# Substitutions in a minibinder against a YozE SAM-like protein

A lone tryptophan, set in a loop beside an arginine, marked one edge of the binding site on the target, a YozE SAM-like domain-containing protein from Actinomycetaceae. All structures and binding outcomes described here were computed, not measured.

Target sequence: MNFYDWMIQTHHDGTGPASHLAADMEADFYTGPYTHQAILAHLHECGAIDACIETFEECWREYLTSPTRNRRSKRRPLKAPRPLIGRWEDSNQGTFLTLDKERQQALMEWIRTDLTHGRDWCSKTSYGLKHLFERDTGHYVTNAQFKDAMIIAGYQPKNIKALNHCYRLHPLSPAFNPERR

Starting binder: SDDEEDEEEFKEYRAELIVEARAQGNAELFNVPSDELREYVAFFKRKGNLKMARKVLEVLKAQ

Co-folded model of the target and the binder:
Amino acid sequence: MNFYDWMIQTHHDGTGPASHLAADMEADFYTGPYTHQAILAHLHECGAIDACIETFEECWREYLTSPTRNRRSKRRPLKAPRPLIGRWEDSNQGTFLTLDKERQQALMEWIRTDLTHGRDWCSKTSYGLKHLFERDTGHYVTNAQFKDAMIIAGYQPKNIKALNHCYRLHPLSPAFNPERR
Amino acid sequence: SDDEEDEEEFKEYRAELIVEARAQGNAELFNVPSDELREYVAFFKRKGNLKMARKVLEVLKAQ
């Protein structure tokens, strides 16, 4: 089975970084080769933070030695995306408005306090920014749910049709403080 | 043209989320200025979407 199917099957039911990565991969429309190099390049293009890359490398090493690696995937290949329940391609597992109130409040408060409007496009994407939110609060949200929250907060993305959004953010936004590592 | 189309799509979706969030009883999360809501009412009227214009107007009246 390929690494995507193995991650989803193996790490579906956790609360740690590997389970967060598996959930992201389940929502991800990656169509490239399932090689280490190709997936790593994809994560960098998405704007994955260093902690996410470290998690990927640990999971890849586990995958290479897993007794289930050579088994046929129980997941059938996706033939077509399910109809979207929101605006984004990756909204099929939920929108911001499907989050519980605690996560809605935590996400909106984090955006209000830890991101600051800036003049220049930030190199961090919605994918990387949601990882900073998860690091800071311990709450998991999808990339689609994070993109919805940024729309609600009034952050216009550079390209609204992109899978991973970029925003104009101040480089001194509290979320970017290196002491929060 | 692509930038204008993206800005209009942003406004449309932001207004839809605001309306739906208020319907769920979560209006306190958003604190949208009344001037912005008036802009959205005008935007939907120009687009001929009177149903959304009325929904945004209801949010504005409740503020």

The 63-residue binder laid its first helix across that tryptophan, W88, and the target's R87, I151 and I160. The following loop reached target F96, Q104 and M108. Throughout, residues numbered above 63 belong to the target, and "the parent" means the best design at that point.

## F30V

The F30V mutant outperformed the starting design in predicted binding and became the parent. In the binder's loop, phenylalanine had touched target F96, M108 and I152, whereas valine reached only I152. Lost contacts do not explain a gain, though the smaller side chain may have let the loop settle more comfortably.

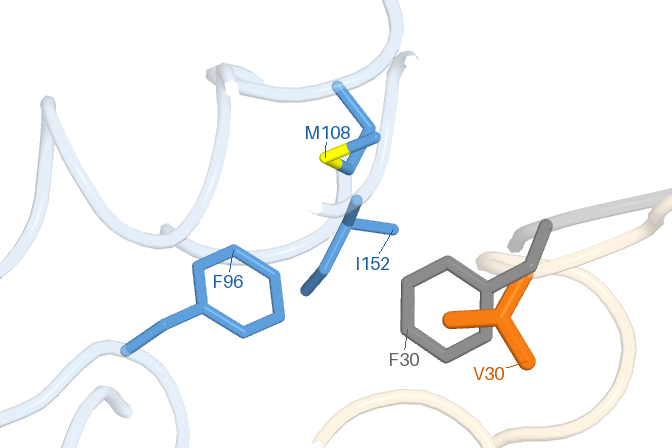
F30V, with the old side chain in gray, the new one in orange, and target F96, M108 and I152 in blue. Only one of the repeated predictions is pictured each time, with dashes for its possible hydrogen bonds; the description keeps to bonds found in a majority of the models.

## R14I+E28D

The computed verdict on R14I+E28D was strongly detrimental. Binder R14, in the helix, had hydrogen-bonded to the backbone of target I151 and I152. Isoleucine, whose side chain cannot do this, lay against W88 and I151 in an altered pose. In the loop, the shorter D28 lost the salt bridge from E28 to target K101. Either loss could have mattered.

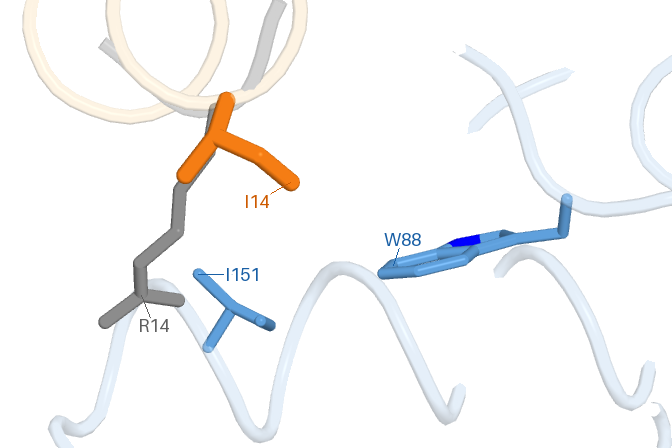
R14I near target W88 and I151, with the old binder superimposed on the new pose.

## Y13F+V30F

The modelled interaction suffered badly with Y13F+V30F. Without its hydroxyl, helix residue 13 lost its hydrogen bond to target D148 and traded I151 for I160, while staying against R87 and W88. F30 regained target M108. Undoing the earlier valine gain probably contributed, but the two effects were not separated.

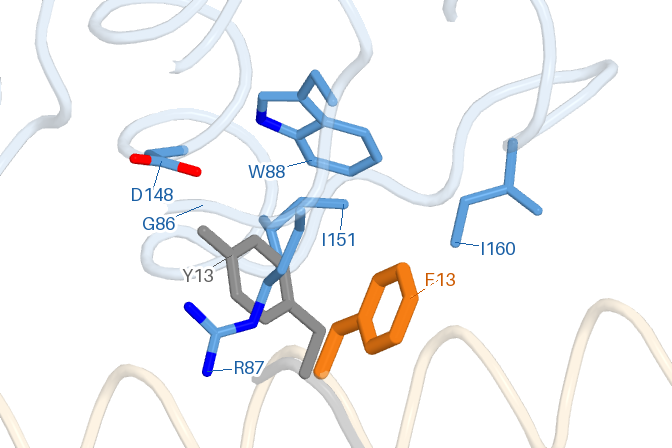
Y13F among target R87, W88, D148, I151 and I160.

## Y13H

In the model, Y13H appeared to leave binding no better or worse, so the parent stayed. Like phenylalanine, histidine gave up target D148 and I151 and rested on R87, W88 and I160. Binder E20 replaced E9 and E12 in pairing with R87. The tyrosine's hydrogen bond therefore seemed dispensable.

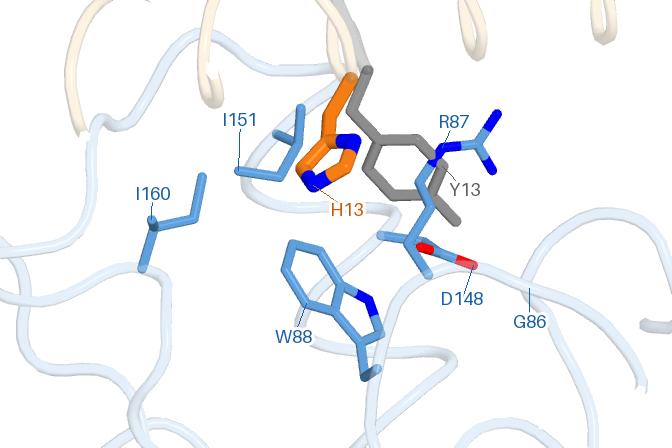
Y13H among target R87, W88, D148, I151 and I160.

## Y13F+R14G

Y13F+R14G was predicted to destabilize the complex severely. The binder could not be placed reliably, leaving no new contacts to interpret. Glycine removed the side chain that had bonded to the target backbone, and its flexibility tends to weaken helices, although Y13F may have shared the cost.

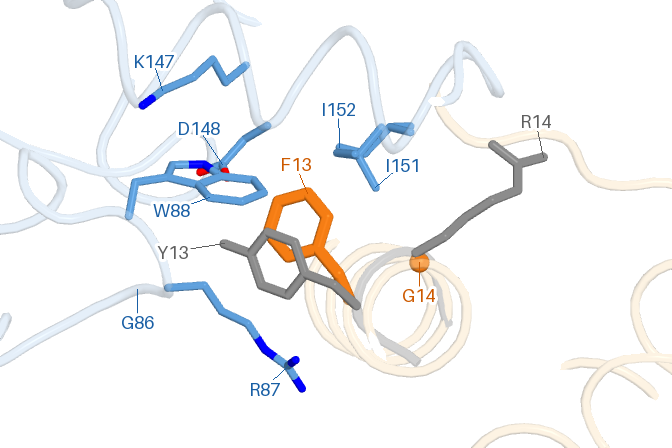
Y13F+R14G overlaid on the parent's pose, near target R87, W88, D148, I151 and I152.

## N26Y

With N26Y, predicted binding got much worse. The binder's loop asparagine had hydrogen-bonded to target Q104, while tyrosine instead pressed against L97, K101 and Q104. Binder D6, E7 and E9 also lost contacts, suggesting that the bulky ring disturbed the seating of the helix.

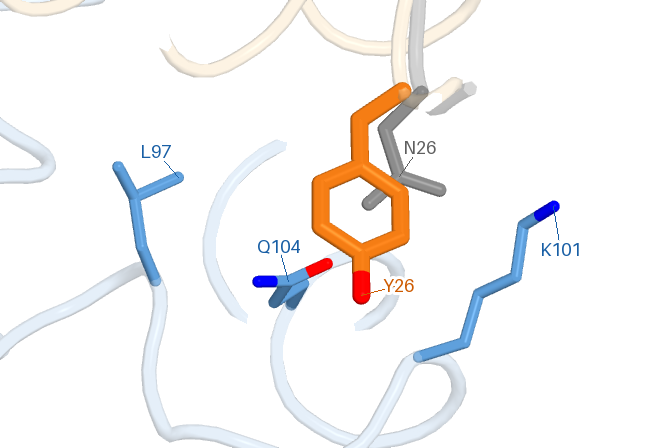
N26Y beside target L97, K101 and Q104.

## F10L+R14W

F10L+R14W fell far short of the parent in predicted binding, and no dependable pose emerged. Binder F10 had spread its ring over target I151 and the loop from G154 to P157. Leucine offers less surface, and tryptophan cannot reproduce arginine's array of hydrogen-bond donors, so both helix substitutions were plausible causes.

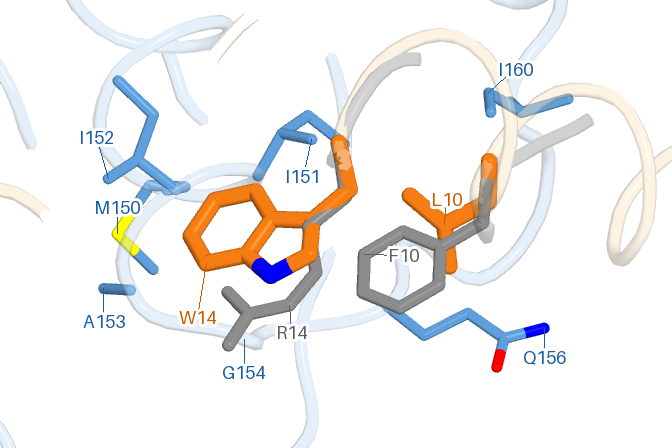
F10L+R14W overlaid on the parent's pose, near target I151, I152, G154, Q156 and I160.

## E28R+L29F

The prediction for E28R+L29F was that it made little difference, and it was not kept. R28 lost the salt bridge to target K101, as expected of like charges. F29 retained leucine's contacts with target Q104 and Q105 and added F96 and M108. The extra packing may have offset the lost charge pair, or neither mattered much.

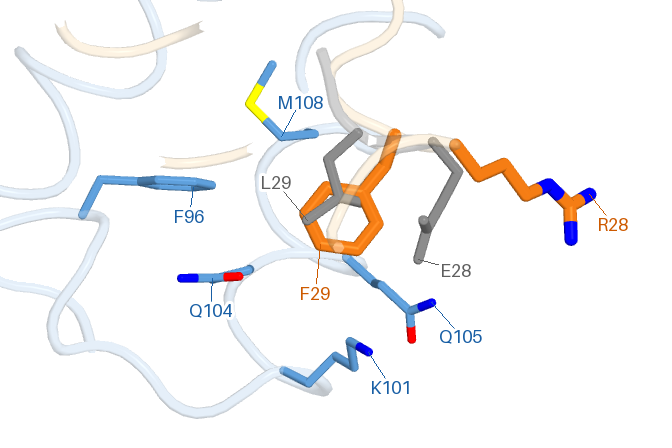
E28R+L29F with target F96, K101, Q104, Q105 and M108.

## Q24L+E28V

The computed interaction suffered greatly with Q24L+E28V. At the end of the binder's helix, leucine still touched target L97 but lost glutamine's hydrogen bond to its backbone. V28 left K101 for F96, Q104, Q105 and M108, while binder L29 lost its contacts with the two glutamines. The new packing apparently did not repay those losses.

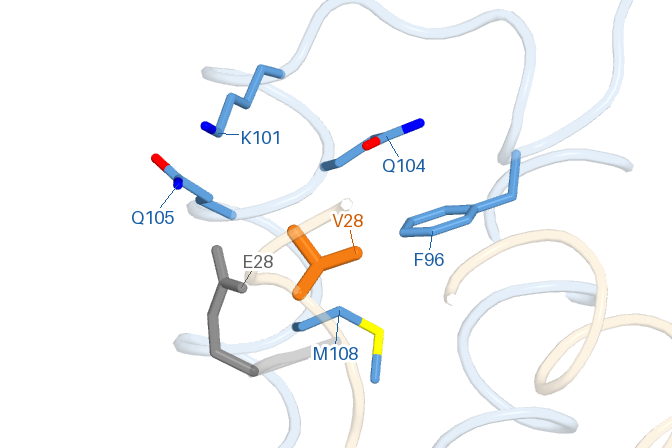
E28V near target F96, K101, Q104, Q105 and M108, with the old binder superimposed on the new pose.

## R14E+E16G

In the model, R14E+E16G appeared to leave the binder far worse at binding, with no trustworthy placement. Glutamate cannot donate hydrogen bonds to backbone carbonyls as R14 had. Glycine removed the salt bridge from binder E16 to target R87 and may also have loosened the helix.

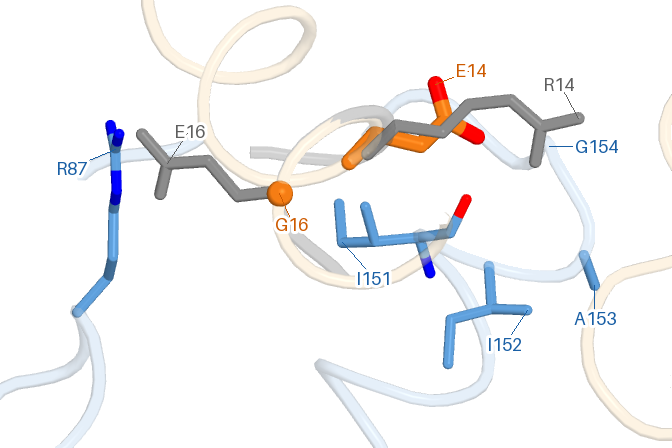
R14E+E16G overlaid on the parent's pose, near target R87, I151, I152 and G154.

## D6Q+E9L

D6Q+E9L was predicted to stabilize the complex, and both substitutions joined V30 in the parent. Early in the helix, D6 had simply rested on target I160, whereas the longer glutamine also hydrogen-bonded to N159 and the I160 backbone. L9 gave up salt bridges to target R87 and K161 but offered I160 a hydrophobic partner, and binder E5 took over K161. Either substitution could have supplied the gain.

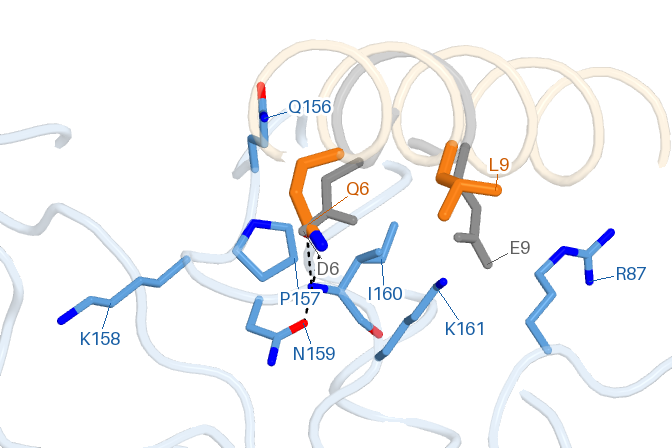
D6Q+E9L with target R87, N159, I160 and K161.

## Q6D+Y13I

For Q6D+Y13I, computed binding got worse. Restoring aspartate removed the hydrogen bonds to target N159 and I160. Isoleucine touched R87, W88 and I160, just as tyrosine did in this parent. The contacts pointed toward position 6, though losing the ring at 13 may also have mattered.

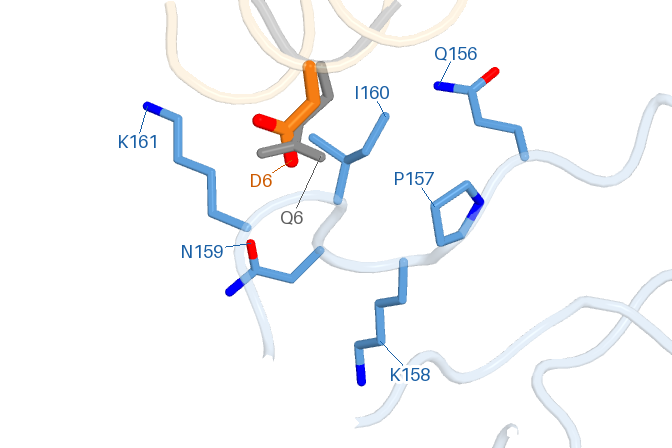
Q6D beside the target loop from Q156 to K161.

## Y13H+A21L

Y13H+A21L outperformed the parent in modelled binding, and both substitutions were carried forward. Histidine kept tyrosine's partners. Farther along the helix, A21 had only grazed target L97, while leucine reached into the hydrophobic patch of F96, L97 and I152. Since Y13H alone had been neutral, leucine was the likelier source of the gain, although that comparison used an earlier parent.

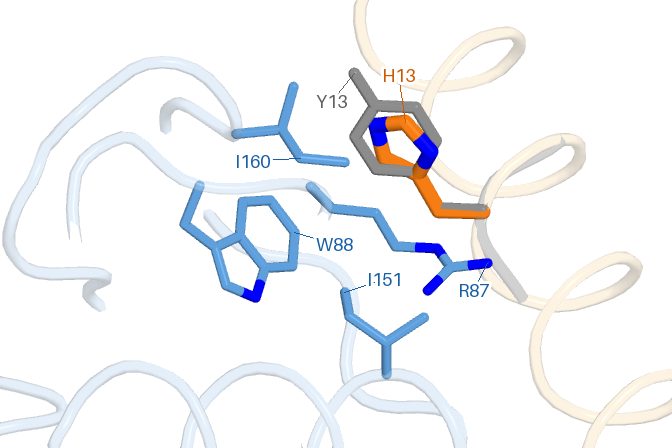
Y13H with target R87, W88, I151 and I160.

## R14L

The predicted verdict on R14L was strongly detrimental. Leucine lay against target I151 and I152 but lost arginine's hydrogen bonds to their backbone and its contact with G154. This mutant isolated position 14 and suggested that hydrophobic contact could not replace those bonds, consistent with every other mutant lacking this arginine.

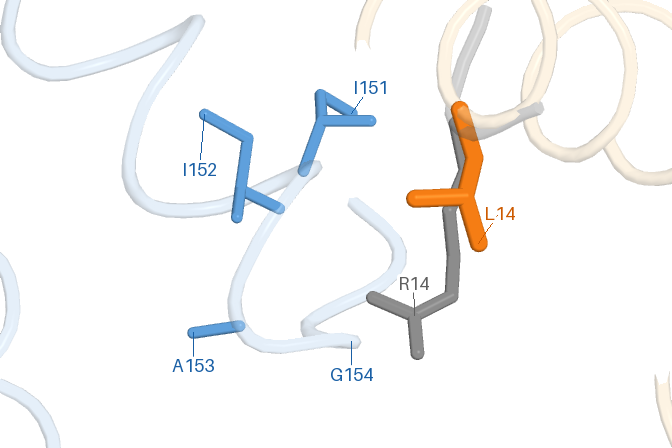
R14L beside target I151, I152, A153 and G154.

## Q24M+L29H

The modelled interaction suffered heavily with Q24M+L29H, and the binder's position became uncertain. Binder Q24 had hydrogen-bonded to target Q104 and the L97 backbone, a role methionine is poorly suited to. L29 had nestled against F96, Q104 and Q105, where the more polar histidine may have fitted less well.

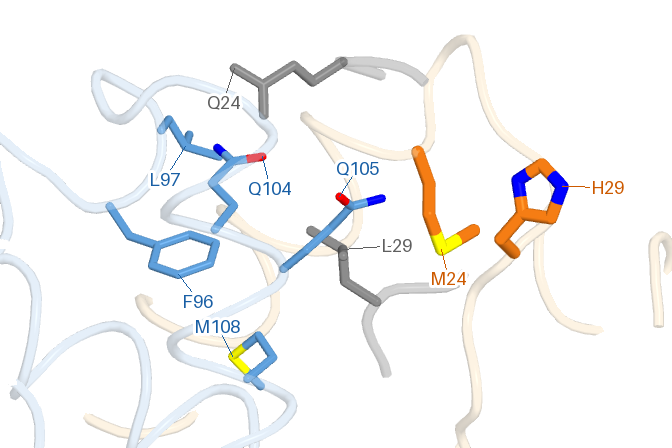
Q24M+L29H overlaid on the parent's pose, near target F96, L97, Q104, Q105 and M108.

## The final design and the target's preferences

The best design was D6Q+E9L+Y13H+A21L+F30V. Its predicted binding was far better than the starting design's, and its interface was modelled with confidence.

Final binder: SDDEEQEELFKEHRAELIVELRAQGNAELVNVPSDELREYVAFFKRKGNLKMARKVLEVLKAQ

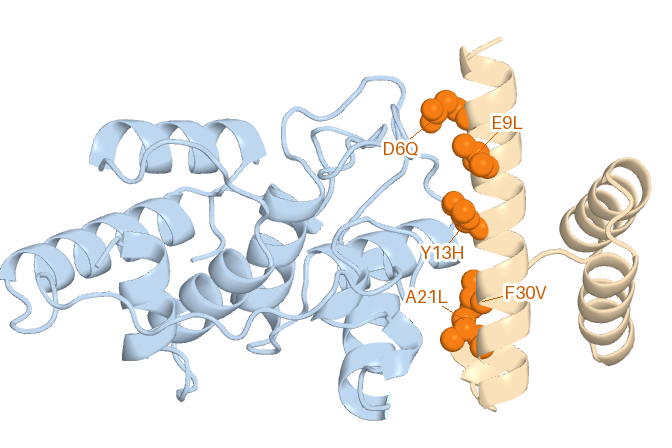
The final complex, with the target pale blue, the binder pale orange, and side chains that differ from the start as orange spheres.

The predictions most clearly favored arginine at binder position 14, bonding to the backbone of target I151 and I152. Around it, hydrophobic F10, L17 and L21 covered the target surface from Y155 to F96 and L97. Near target I160, glutamine at 6 and leucine at 9 were favored together. Position 13 accepted tyrosine or histidine against W88, while binder E16 and E20 paired with R87.

Toward the binder's loop, the predictions favored hydrogen-bonding amides at 26 and probably 24, leucine or possibly phenylalanine at 29, and valine at 30. They disfavored replacing R14, placing large rings at 26 or 30, and trading hydrogen bonds to the target backbone for hydrophobic contact alone.